Q: The site on this bacterial acyl carrier protein mixes exposed hydrophobic side chains with acidic and basic ones. How can a binder cover the greasy parts while accommodating the charges?

The target sequence: MKGSVDNTLKLRLKTMIFTECDIEDITPDELNDDVMIFSDASGLGLDSLDALQISMGLQNQFGTRLVDSKEFRRRVTTINALADYIQPE

The starting minibinder, 93 residues: SYPEEVVKKIKELLKELKKKGKISERIYNFFLYLLKKYGENEQIVFKILKLLQRIEKGKKSLLKAVKEFLDNEEEFIDMLKNFDEEEEEEENN

Predicted complex (target, then binder):
């Protein structure tokens, strides 16, 4: 099952992001899975320091190594896209 | 100059954080090393200051992230420096 249709995986992923980045003004369920996480449209207000924390969380909790800025930006787009990268099938 | 003023603020903050036990000796020395190597780069020194200020405010997960990057200095600097830049796709062939 692709990550984007695995609601348990996507909840784990959003929970990691919200915990690492101290996002408290919305819940993980309120984040649109097709919005660009690092865009203004997400409403999360994330920056490069938050990217460091998300990179650590991806490695430690999901076994996914994304430490290069270009590759991080390529893969960490929407929750659905990132989930499909983590779990392609 | 701007880098020199920021570097001075960073060194003062590092001493305070170490004295309060908020960072280890290893983390303290890592940032001193980065300042020696990258202290003329305005973007990098500003990001370091901002990072340390967040740690001072109690963002322990950011401190954990720094620890994970201690053996990956180049990736650490790359993320700080290049993440906010729009990537322009050019073919170099």
């Amino acid at each position: 099952m692709k990550g984007s249709v695995d609601n348990t995986l996507k909840l784990r992923l959003k929970t990691m992001i919200f915990t690492e980045c101290d996002i408290e003004d919305i819940t993980p369920d309120e984040l649109n899975d097709d919005v660009m996480i690092f865009s203004d449209a997400s409403g999360l207000g994330l920056d490069s320091l938050d990217a460091l924390q998300i990179s650590m969380g991806l490695q430690n909790q999901f076994g996914t190594r994304l430490v290069d800025s270009k590759e991080f930006r390529r893969r960490v787009t929407t929750i659905n896209a990132l989930a499909d990268y983590i779990q392609p099938e | 100059s701007y880098p020199e003023e920021v570097v001075k603020k960073i060194k003062e903050l590092l001493k305070e954080l170490k004295k309060k036990g908020k960072i280890s000796e290893r983390i303290y020395n890592f940032f001193l090393y980065l300042l020696k190597k990258y202290g003329e780069n305005e973007q990098i020194v500003f990001k370091i200051l901002k990072l340390l200020q967040r740690i001072e405010k109690g963002k322990k997960s950011l401190l954990k992230a720094v620890k994970e990057f201690l053996d990956n200095e180049e990736e650490f600097i790359d993320m700080l420096k290049n993440f906010d830049e729009e990537e322009e796709e050019e073919e170099n062939n």

A: The starting design uses helices 3 to 5 and nearby loops to cover target L49, L52, M56 and F72, and forms salt bridges to target D22 and D47. Every structure and effect here comes from a computed assessment of the interface, not from measurement.

Q: Call the best binder so far the parent sequence, and apply each mutation to that. What do K50V and A65H do together?

A: Predicted binding is far weaker. Binder K50, in helix 3, pairs with target D47 and lies against L49, while binder A65, in helix 4, meets target L52, Q53 and M56. The variant has no reliable placement; a lost salt bridge, crowding by histidine, or both could be responsible.

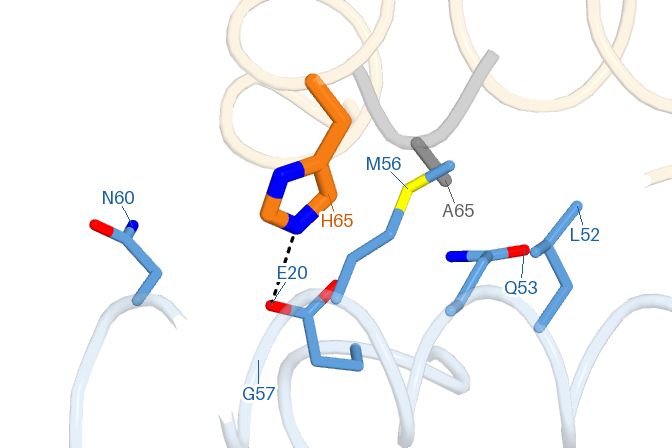
A65H, with the old side chain in gray, the new in orange, and target residues including L52, Q53 and M56 in blue. Here and below, any dashes link polar atoms that lie close in one sampled model; only those that persist from model to model count as bonds in the text.

Q: And K50W with A65W?

A: This design also ranks far lower, and its binding position is uncertain. Tryptophan cannot replace the salt bridge and may not fit alanine's space.

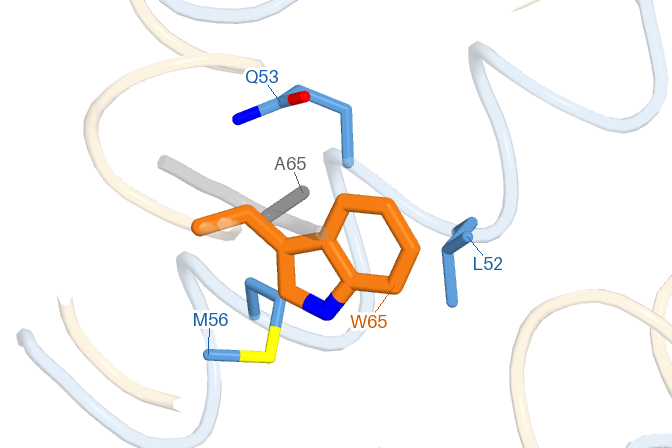
A65W beside target L52, Q53 and M56.

Q: What about E75A, in helix 5?

A: It is predicted to bind worse. The glutamate rests against target V67, which alanine may not reach, but the new complex is too uncertain to tell.

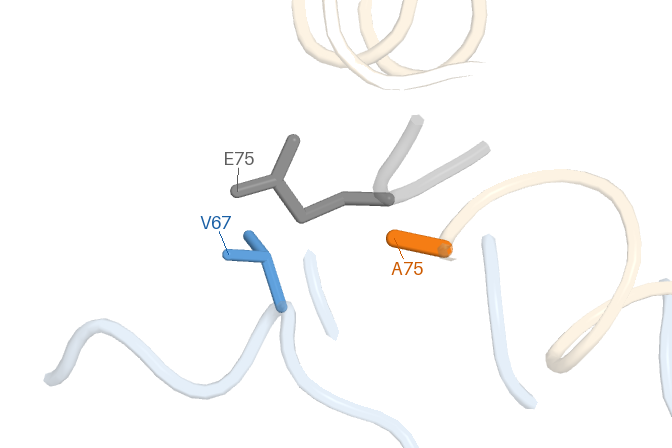
E75A beside target V67.

Q: And L62A, in helix 4?

A: The mutation is predicted to be very damaging. Leucine lies against target Q53, and with alanine no dependable arrangement emerges, suggesting that the larger side chain helps seat the helix.

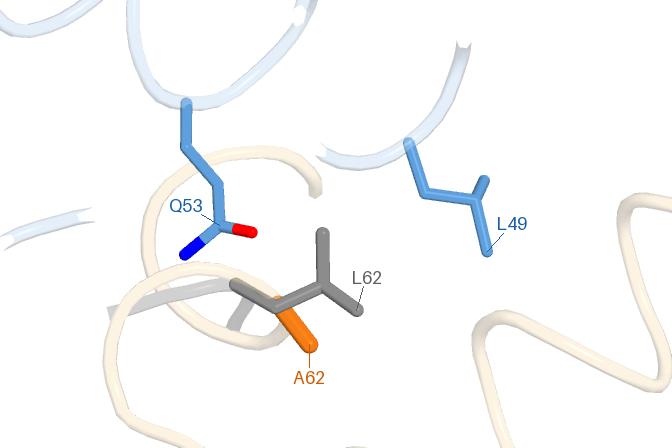
L62A laid onto the earlier pose, with target L49 and Q53.

Q: How does D78E, in helix 5, fare?

A: Predicted binding is much stronger, and this becomes the parent sequence. Aspartate hydrogen-bonds to target S69 but sits near the negative target D68. Glutamate only grazes S69 and avoids that close approach, so relief of repulsion is a plausible cause. Elsewhere, binder R54 gains a salt bridge to target D50, and binder S61 trades hydrogen bonds with target Q53 and the E20 backbone for bonding to the E20 side chain.

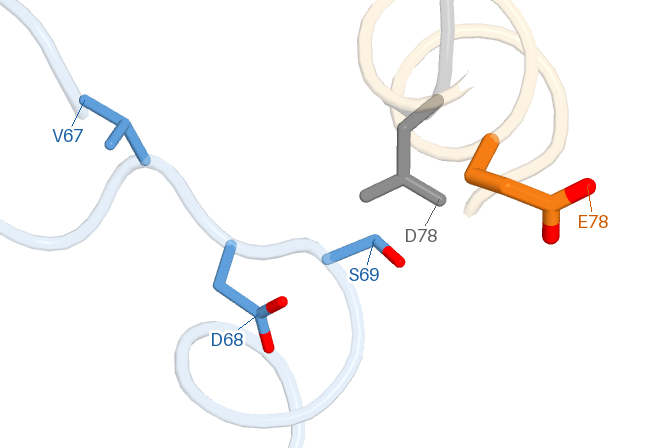
D78E beside target V67, D68 and S69.

Q: What does L62P do?

A: It ranks far lower. Leucine now contacts target L52 and Q53, whereas the proline variant cannot be placed with confidence. Proline offers less reach and lacks a backbone NH, so it may disturb both the packing and helix 4.

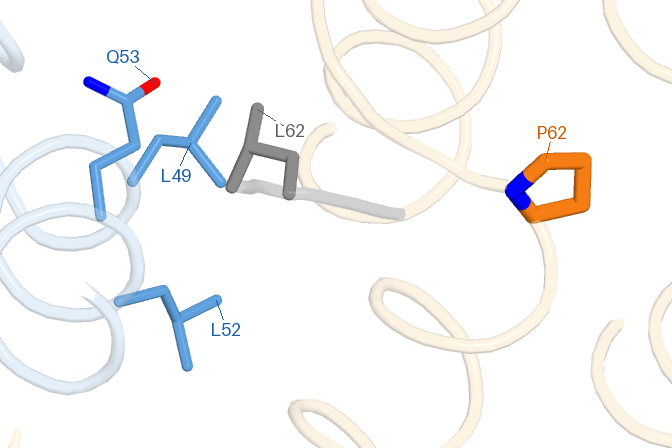
L62P laid onto the earlier pose, with target L49, L52 and Q53.

Q: What about E68R with M79Y?

A: The modelled interface deteriorates sharply. In helix 4, binder E68 forms a salt bridge with target R65; arginine puts a like charge there, despite hydrogen-bonding to target S55 and Q59. In helix 5, tyrosine keeps methionine's contacts with target L52, S69 and F72 and bonds to the L66 backbone, but packing is lost elsewhere. Either repulsion or bulk could be the cause.

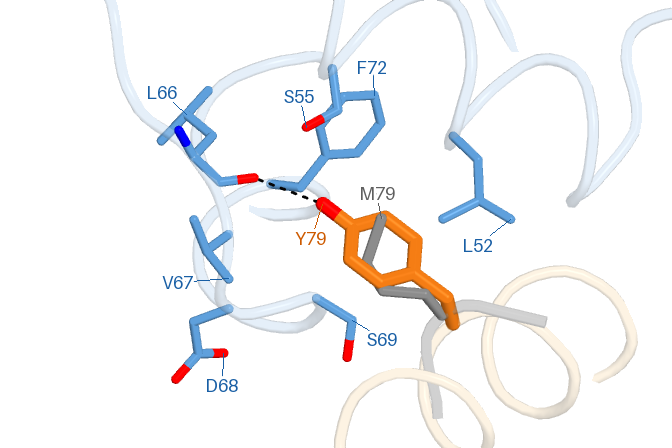
M79Y among target residues including L52, L66, S69 and F72.

Q: And K64Q with N82I?

A: The pair is predicted to be advantageous and is carried forward. In helix 4, glutamine keeps contact with target M56 and hydrogen-bonds to N60, where lysine bonds to Q59. At loop position 82, isoleucine extends asparagine's contacts with target S69 and R73 to S48 and F72. That added coverage may help, although neither mutation is tested alone.

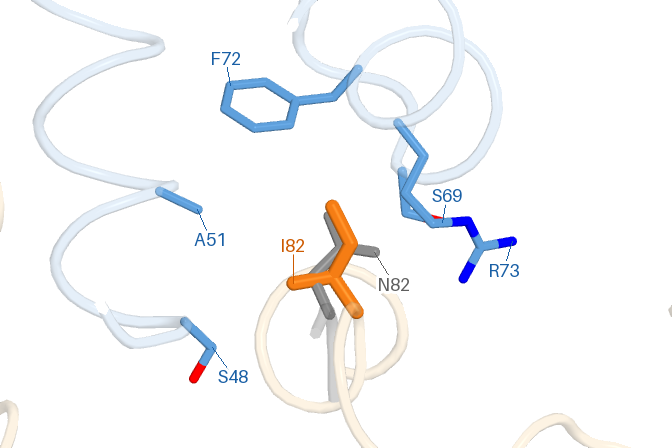
N82I among target S48, A51, S69, F72 and R73.

Q: What happens with E78T?

A: It is predicted to be tolerated, ranking about level, so the parent sequence stays. Both side chains merely brush target S69. This suggests that the earlier gain owes more to removing aspartate than to installing glutamate.

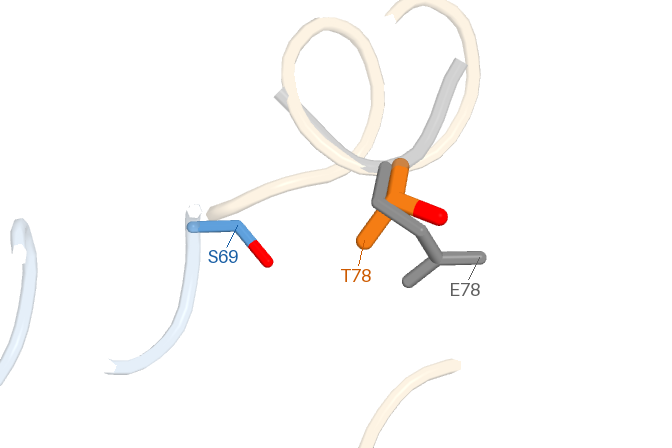
E78T beside target S69.

Q: How about A65L with E90Q?

A: This design is predicted to bind far worse. Leucine touches target L52 and M56 just as alanine does, but binder S61 and E68 lose their packing against target Q53 and M56, respectively. Perhaps the extra bulk displaces helix 4. Binder position 90, in helix 6, also loses a faint contact with target K70, so the blame is unsettled.

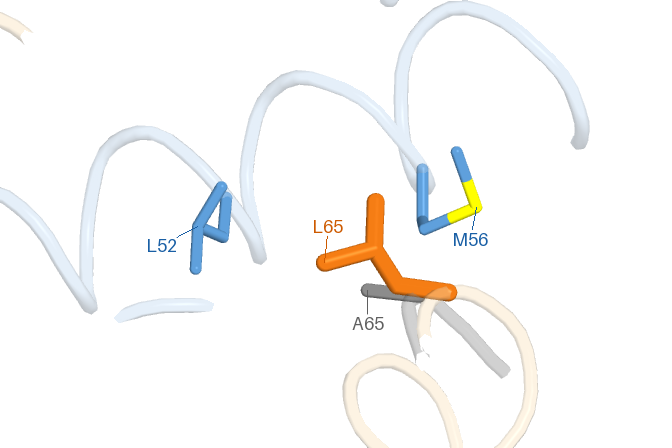
A65L beside target L52 and M56.

Q: And I82V with E90V?

A: Predicted binding is weaker. The shorter V82 keeps a backbone hydrogen bond to target R73 but stops packing against F72 and R73, and binder F83 shifts toward them, away from target D47 and S48. Poorer filling may explain this, though V90 also gives up the glancing contact with target K70.

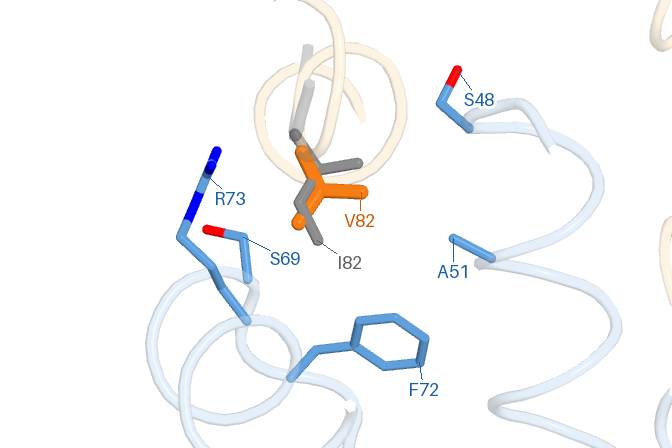
I82V among target S48, A51, S69, F72 and R73.

Q: What does F76K, in helix 5, do?

A: It is predicted to be severely damaging, leaving no well-defined complex. Phenylalanine only skims target L52, so direct contacts do not explain the effect. The ring may support the binder's own fold.

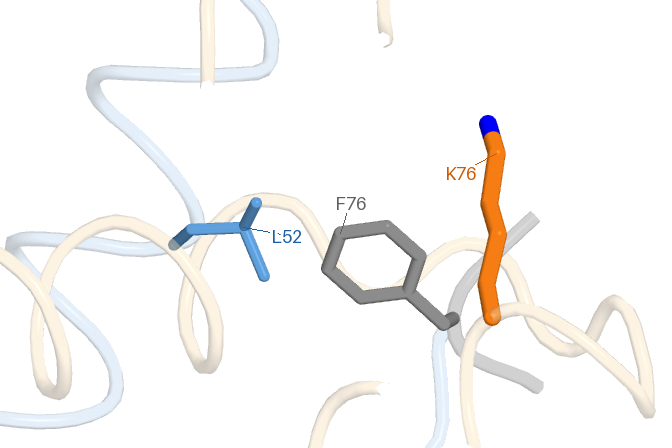
F76K laid onto the earlier pose, with target L52.

Q: What about Q64E with F83Y?

A: Predicted binding is essentially unchanged, and neither is kept. Glutamate preserves glutamine's contact with target M56 and hydrogen bond to N60. In the binder's loop, tyrosine keeps target F38 but loses phenylalanine's contacts with D47, S48 and A51, at no evident net cost.

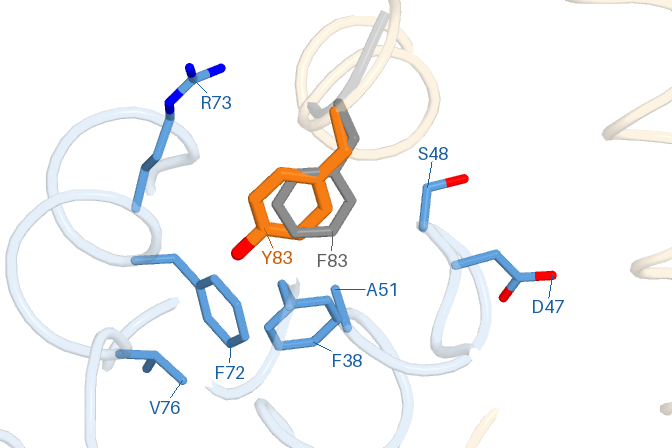
F83Y among target residues including F38, D47, S48 and A51.

Q: And E75D with M79R?

A: The design ranks far lower. Aspartate exchanges glutamate's hydrogen bonds to target S69 for a salt bridge to R65. Arginine leaves methionine's contacts with target A51, S69 and F72, bonding to S55 and approaching the positive R65. Putting charge at a hydrophobic position is a likely cost, but the two effects cannot be separated.

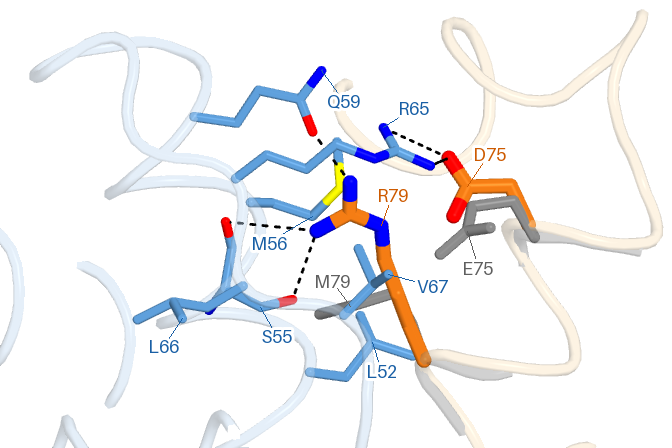
M79R and E75D, with the old binder laid onto the new pose, near target residues including L52, S55 and R65.

Q: How do L62M and F69Y, both in helix 4, fare?

A: The modelled interface improves, giving a new parent sequence. Flexible methionine retains target L52 and Q53 and also reaches L49. Tyrosine keeps the ring against target V67, adds L52, and hydrogen-bonds to the V67 backbone. Either or both could supply the gain.

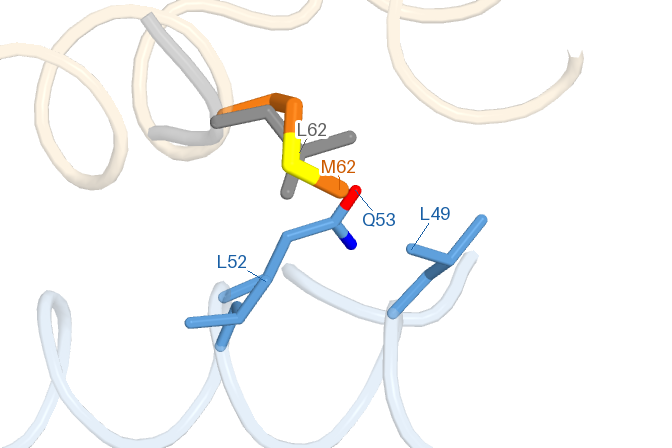
L62M beside target L49, L52 and Q53.

Q: And E68L with E78F?

A: The pair is predicted to be neutral and is not adopted. Leucine keeps glutamate's packing against target M56 and V67 without the R65 salt bridge, so that bridge appears dispensable. Binder F78, like glutamate, scarcely meets target S69.

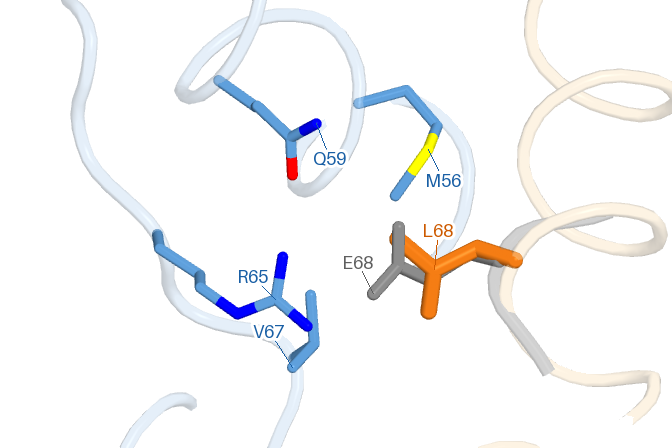
E68L among target M56, Q59, R65 and V67.

Q: Which design is best overall?

A: The one carrying L62M, K64Q, F69Y, D78E and N82I, which is predicted to bind far better than the start, with a confidently modelled interface.

Its sequence: SYPEEVVKKIKELLKELKKKGKISERIYNFFLYLLKKYGENEQIVFKILKLLQRIEKGKKSMLQAVKEYLDNEEEFIEMLKIFDEEEEEEENN

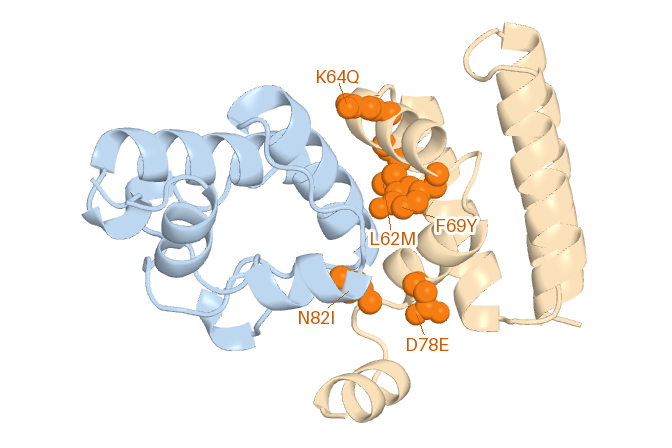
The final complex, with the target pale blue, the binder pale orange and the changed side chains as orange spheres.

Q: So what does this target want from a binder?

A: The predictions favor hydrophobic coverage with polar partners around it. Binder L51 and M62 cover target L49, binder M79 and I82 meet target F72, and an aromatic ring at 83 meets target F38. Binder Y69 combines packing with a bond to the target's backbone. Positive R54 and K59 on the binder pair with target aspartates, while glutamine or glutamate at 64 bonds to target N60.

They also favor keeping binder A65 small and retaining E75 and F76, while position 78 accepts varied replacements for aspartate. They disfavor alanine or proline at 62 and, on the less certain evidence of paired mutations, bulk at 65, arginine at 68, tyrosine or arginine at 79, and shortening isoleucine at 82.